The target is a bacterial RiboL-PSP-HEPN domain-containing protein, possibly just one domain of it: MEEQISHYMLRMGKFEFFLVSMDINLAHVNGANQAIMGVNWTRFAQLVEHYYPFAQFDFDRPPIRMFKETAPQFLVKSDHGGLKWDSDDVVIDSWDRLFTRSFAQLRNNIAHGNKALMPAAFTYERTGQFIAAGHALMDFVGQAIFNRGDWDGPIAFS

The starting design is an 82-residue minibinder: SLRELLDDYVNYIFFRQDSKFLQFSAETGEGDESTFKKFFSIGFEITRLFLEEVAERNFDVTEEEFNELVEKYTKKVEAEYN

Structure prediction before any mutation:
């Protein structure tokens, strides 16, 4: 599982860098210091909707249906102090919600790194299923939207 | 919201570490997953220390204070990995 997580995080990092490199308008920029905070997932979702309307998309090709039907949980403040995992009853009915409430949440859950706080329903098998869907979504975007099968290749600076 | 702020700063921490790894890989030719794990571990440690202090403050943290905490722990952890 640690190797699957490490590999996913590497590909996710390359994916975010790829997106902002292809179009700087996809970057989430801190207004105060111009630091890139990551991808603007709402704006990216608008791009995806333009090419592949959500209502007509086949979520089994690529196999990403899990992000639509089963959003990852998220950390919230406990009523008793500390952190707890919670879930929304949000319906994933758009690319915006899929990216902002499901796909991007997977990386953040992994990045929090505290398995002792994970709900009992979050198993290694379920995490592996989300990771597989994440890889498929990234590959789909690279190929189908940007025509770049090499999006995750070595990056040259300067 | 608190959730959105936490997610934004976790995203920032890892985007920054990913960018540093990718630049290191391009400059040196050393871009294997073993090397990536070192950069990821820095991001994880920054996130852990950041979240521990937010919890210690009972989540009474403004957006400006989130910025300051991220910078504080970024500097601290990077100094330890030099």

The site combines helical surfaces of the target, around M9 to F17 and R101 to H112, with strands and loops carrying M37, K77 and F157. The binder lays its first helix across this site, with its second helix alongside. All structures and binding effects here are computed, not measured, and may be mistaken. Each variant is compared with the parent sequence, the best design up to that point.

## Variant 1: Q23F

The bottom line on Q23F is much poorer predicted binding. The binder's Q23, on the first helix, rests against target F157. Phenylalanine might seem a natural partner for that ring, but the variant has no reliable placement on the target, so the cause is unclear.

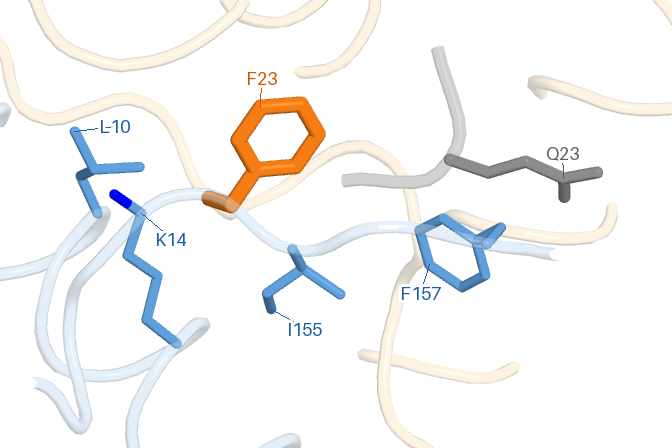
Q23F laid onto the parent's pose near target I155 and F157, with the old side chain gray, the new one orange and target residues blue. In every panel, a dashed line is a polar contact in that particular model; the text counts only contacts that most of the models share.

## Variant 2: T47M

T47M seems to hurt binding in the model. T47, on the binder's second helix, only grazes target A111 and H112. Methionine offers more reach, but the complex becomes uncertain and shows no dependable new packing.

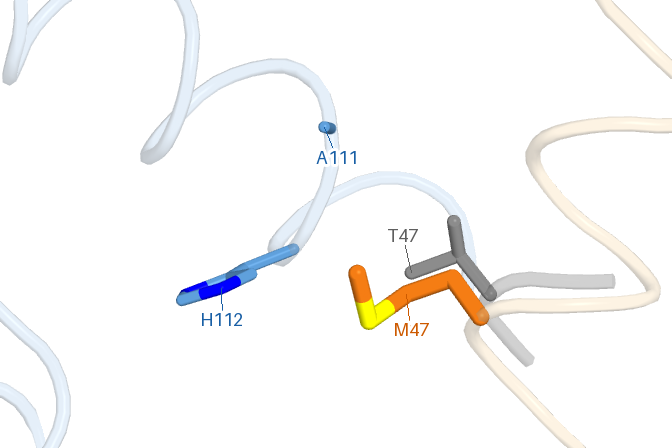
T47M beside target A111 and H112.

## Variant 3: L22K

With L22K, predicted binding is diminished. The first-helix leucine nestles among target K14, F17, I155 and F157, and the lysine variant cannot be placed with confidence. A positive charge probably suits this greasy patch poorly, especially next to the target's lysine.

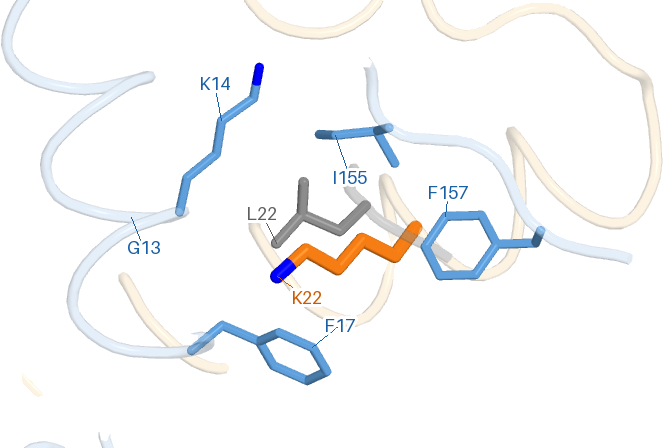
L22K among target K14, F17, I155 and F157.

## Variant 4: L2I

Compared with the parent sequence, L2I is predicted to enhance affinity. Leucine at the start of the first helix just brushes target K77, and isoleucine makes no lasting target contact, so the contacts do not explain the gain. The swap is carried forward.

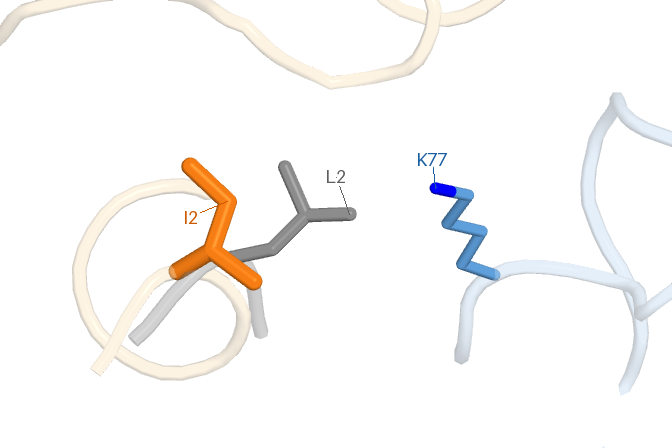
L2I near target K77.

## Variant 5: F36I

For F36I, the prediction is far poorer binding. The second-helix ring lies against target M9 and L10, and with isoleucine the model finds no convincing arrangement. A shorter, branched side chain may be unable to cover those hydrophobic residues.

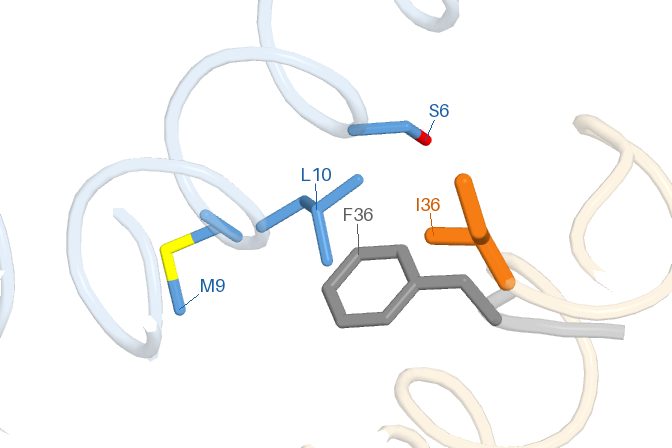
F36I facing target S6, M9 and L10.

## Variant 6: Y12K

Y12K appears to hurt modelled binding badly. From the first helix, Y12 hydrogen-bonds to target N33 and packs against A35 and M37. Lysine leaves the docking uncertain, plausibly because it cannot supply a flat surface with a polar tip.

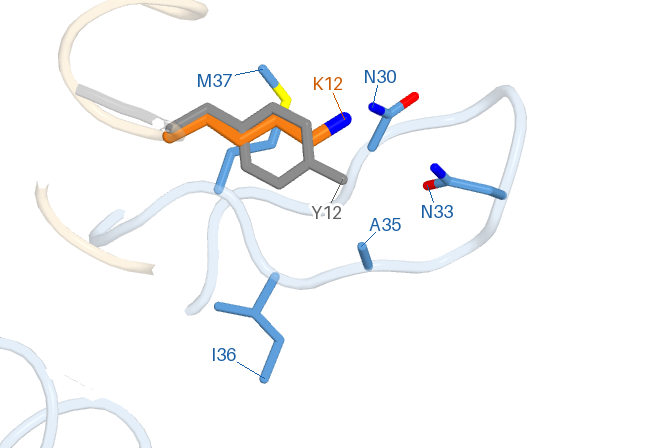
Y12K laid onto the parent's pose beside target N33, A35 and M37.

## Variant 7: F44E

The F44E mutant shows diminished binding in the prediction. F44, on the second helix, covers target I110, A111 and G113, whereas glutamate only skims these and H112. Elsewhere, binder V10 and F40 gain packing on target N108 and I5, respectively, but binder Y9 leaves target M37 and binder N11 loses its hydrogen bonds to target E16 and the M37 backbone. A charge seems a poor substitute for the ring.

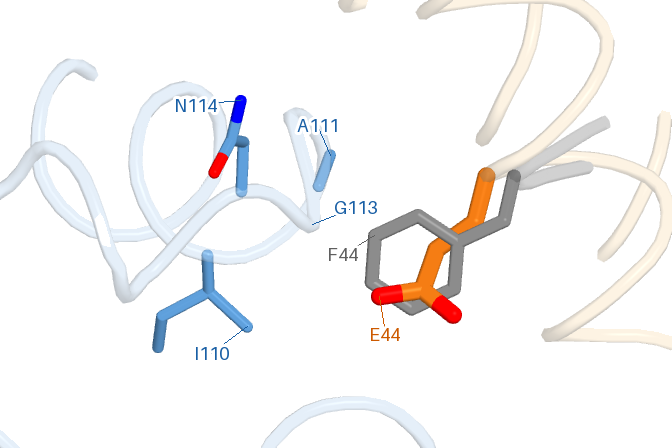
F44E over target I110, A111 and G113.

## Variant 8: R3I/L6I/Y12L/L22V

Against the parent sequence, R3I/L6I/Y12L/L22V is expected to reduce affinity sharply. All four swaps lie on the first helix. They remove R3's side chain from target F74 and the like-charged R101, take away Y12's hydroxyl for target N33, and shorten L22 at the F17 patch; L6 has no steady target contact. No trustworthy pose emerges, and no single swap can be blamed.

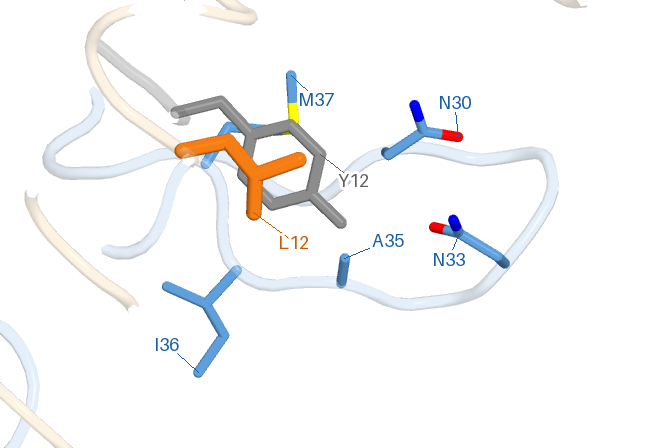
Y12L, one of the combined swaps, beside target N33, A35 and M37.

## Variant 9: L22F

The verdict on L22F is much poorer computed binding. Phenylalanine keeps the hydrophobic character that leucine presents to target F17, I155 and F157, yet the binder's position becomes uncertain. With the lysine result, this suggests that shape matters here as well as greasiness.

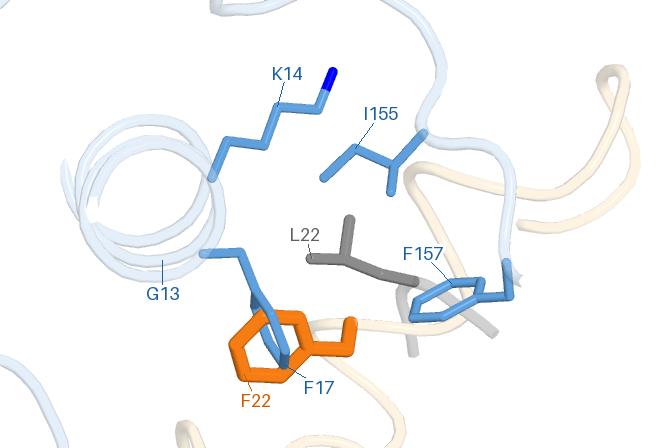
L22F laid onto the parent's pose among target K14, F17, I155 and F157.

## Variant 10: R3F

R3F looks harmful to predicted binding. Arginine packs on target F74 despite sitting near target R101, while phenylalanine shifts to target V76 and K77. Removing the like charge evidently isn't enough, perhaps because the F74 contact is worth more.

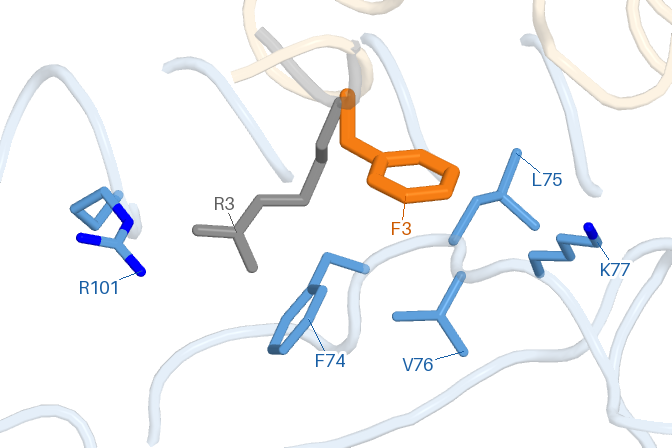
R3F near target F74, V76, K77 and R101.

## Variant 11: N67S

In the N67S mutant, modelled binding is weakened. N67 reaches from the binder's third helix to hydrogen-bond with target N30, and serine, probably too short, makes no steady contact. Binder V10 gains packing on target N108, but binder N11 loses its bond to target E16 and binder Y12 slips off target A35.

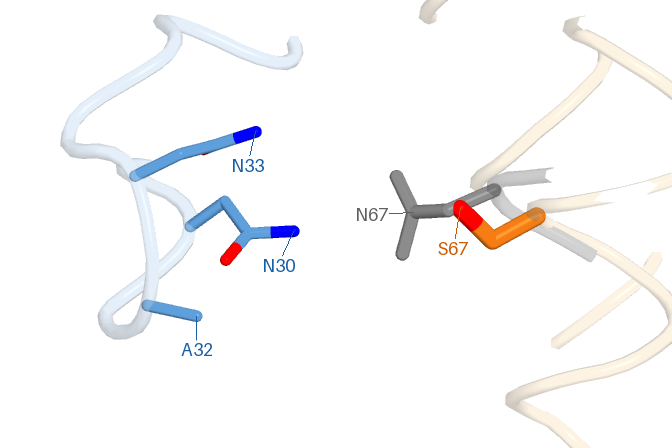
N67S near target N30, A32 and N33.

## Variant 12: S19K/L22F/A26S/L51W

Relative to the parent sequence, S19K/L22F/A26S/L51W is predicted to reduce affinity greatly. In the parent, S19, L22 and A26 line the target's F17 and F157 patch, while second-helix L51 lightly touches target L75, L83 and H112. The variant has no dependable pose. L22F is damaging alone and could account for this, so we learn little about the other swaps.

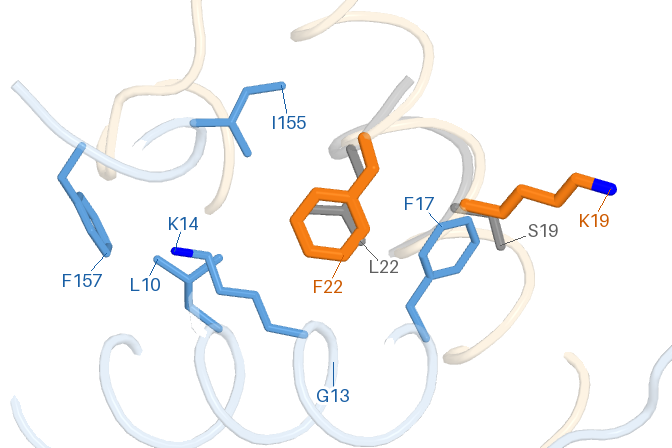
L22F and S19K near target K14, F17, I155 and F157.

## Variant 13: Q23F

Q23F, now on the parent carrying L2I, comes out with far poorer predicted binding. Here Q23 has no steady target contact, yet phenylalanine again leaves the complex uncertain. That points to a problem with the added ring more than a lost glutamine contact.

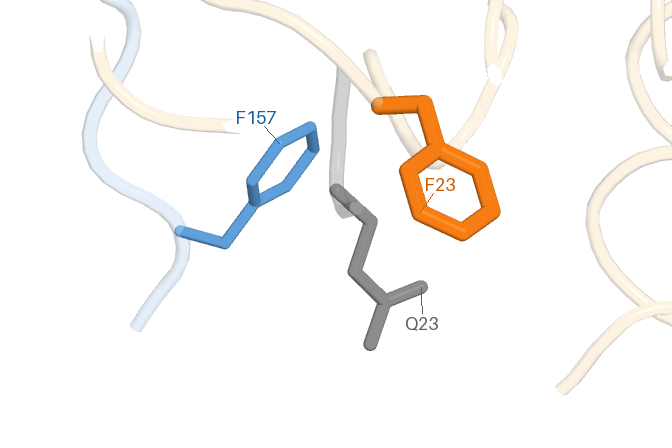
Q23F laid onto the parent's pose near target F157.

## Variant 14: L22S

L22S seems to cost binding in the calculation. Serine keeps contact with target F157 but gives up K14, F17 and I155, and binder K37 also comes off target S6. Leucine apparently fits this patch better than smaller, larger or charged alternatives.

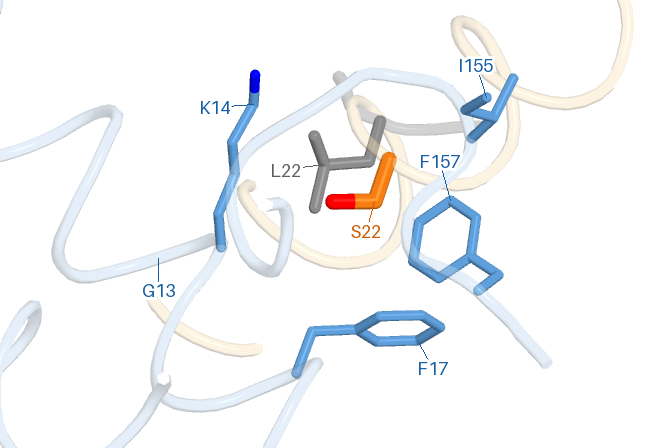
L22S among target K14, F17, I155 and F157.

## Variant 15: V10K

For the V10K mutant, predicted binding is greatly diminished. The first-helix valine packs on target H112. Lysine keeps that packing and adds a hydrogen bond to H112, while binder F15 gains target V20. These contacts do not explain the loss, though confining a charge at the interface could be costly.

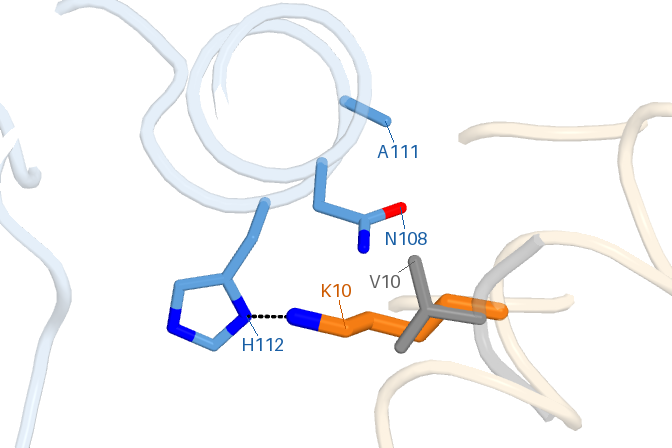
V10K beside target N108, A111 and H112.

## Variant 16: F15Y

Set against the parent sequence, F15Y is predicted to enhance affinity. The first-helix ring still packs on target E16, I36, M37 and G38, but no longer on F17. The hydroxyl may suit the partly polar surroundings, although no new hydrogen bond appears. The swap joins L2I in the parent sequence.

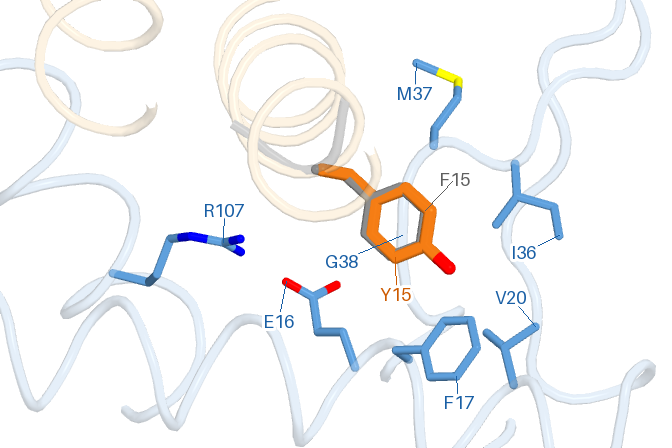
F15Y among target E16, F17, I36, M37 and G38.

## Variant 17: D7E/F36Y/L51M/N58D

The net result of D7E/F36Y/L51M/N58D is improved predicted binding. On the first helix, D7 barely reaches target Q105, N108 and H112, whereas the longer glutamate hydrogen-bonds to Q105 and N108, engaging N108 through its own backbone too. Binder V10 also gains packing on N108.

Y36 retains the ring's packing on target M9 and L10 and adds a hydrogen bond to the M9 backbone. M51 packs on target L83 and H112, as leucine does in the parent. In the binder's loop, D58 replaces asparagine's hydrogen bond to target K77 with a salt bridge and packing. The credit cannot be divided among the swaps, and all four are carried forward.

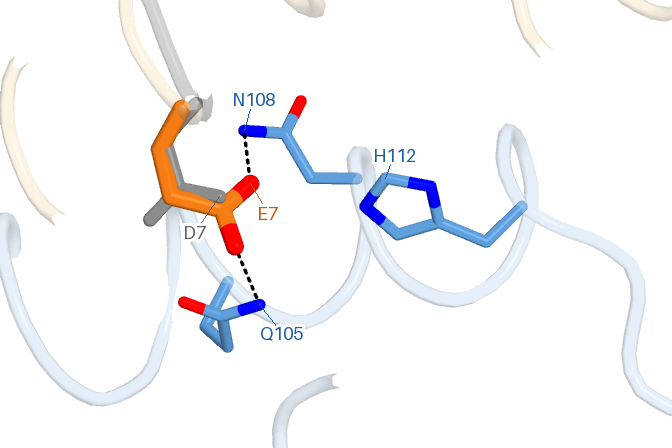
D7E, one of the combined swaps, beside target Q105, N108 and H112.

## Variant 18: N11K

N11K appears to damage predicted binding severely. From the first helix, asparagine hydrogen-bonds to target E16, R107 and the M37 backbone. Lysine bonds instead to target H28 and the V39 backbone. The compact amide can both donate and accept hydrogen bonds, which likely suits this mixed-charge spot better than a long donor.

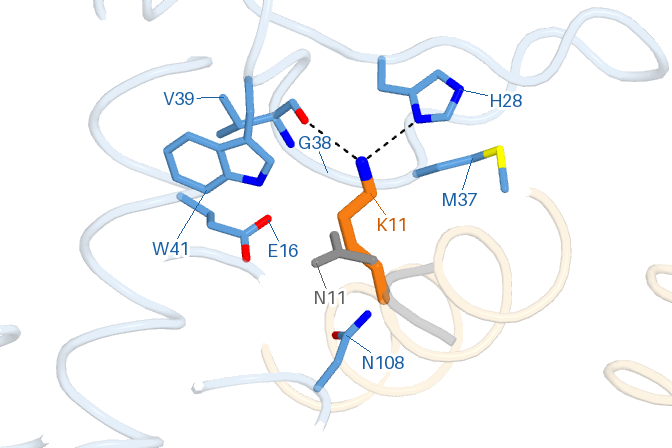
N11K near target E16, H28, M37 and V39.

## Variant 19: T47S

With T47S, computed binding is reduced. Serine grazes target A111 and H112 just as threonine does. Binder R3 gains a hydrogen bond to target Q105, but binder E7 and V10 lose their hold on target N108. Since methionine also fares worse, threonine's size and shape may help seat the helices.

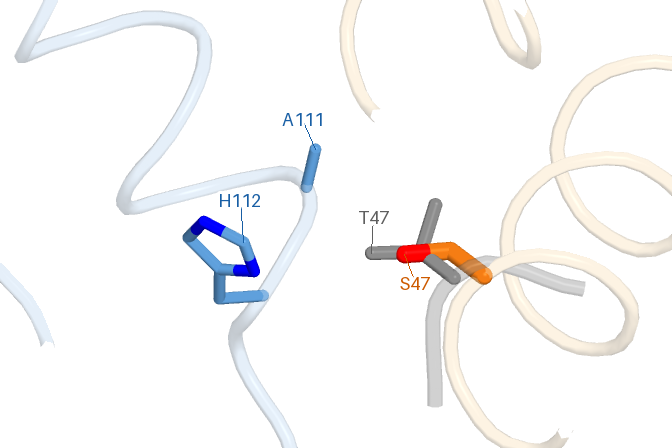
T47S beside target A111 and H112.

## The resulting design

The best design overall is variant 17, which carries L2I/D7E/F15Y/F36Y/L51M/N58D. It has a confidently modelled interface and is predicted to bind far better than the start.

Its sequence is: SIRELLEDYVNYIFYRQDSKFLQFSAETGEGDESTYKKFFSIGFEITRLFMEEVAERDFDVTEEEFNELVEKYTKKVEAEYN

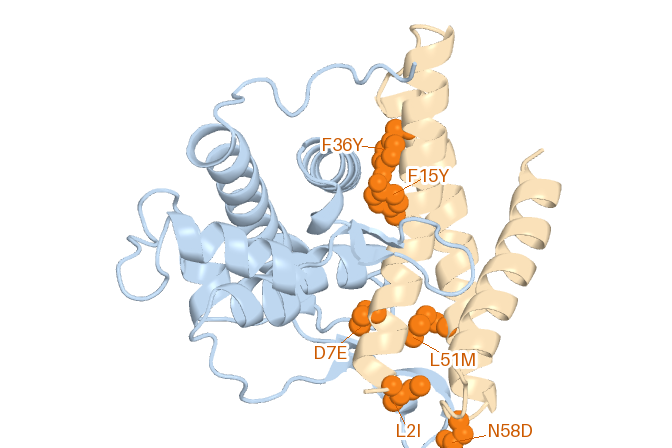
The final complex, with the target pale blue, the binder pale orange and side chains that differ from the start as orange spheres.

## What this target wants

The predictions favor well-fitted hydrophobic packing along the binder's first two helices. That means leucine at 22 for target F17, I155 and F157, valine at 10 against target H112, and aromatic rings at 12 and 15 around target M37, at 36 over target M9 and L10, and at 44 over target A111 and G113. Tyrosine is preferred to phenylalanine at 15.

For polar contacts, they favor asparagine at 11, between target E16 and R107, and at 67, facing target N30. E7 toward target Q105 and N108 and D58 toward target K77 are supported only as a group with Y36 and M51. Binder I2, R3 and T47 are also worth keeping, though their contacts explain less.

The things to avoid, by these predictions, are lysine at binder positions 10, 11, 12 and 22, glutamate at 44, phenylalanine at 3, 22 and 23, and smaller side chains at 22, 36, 47 and 67.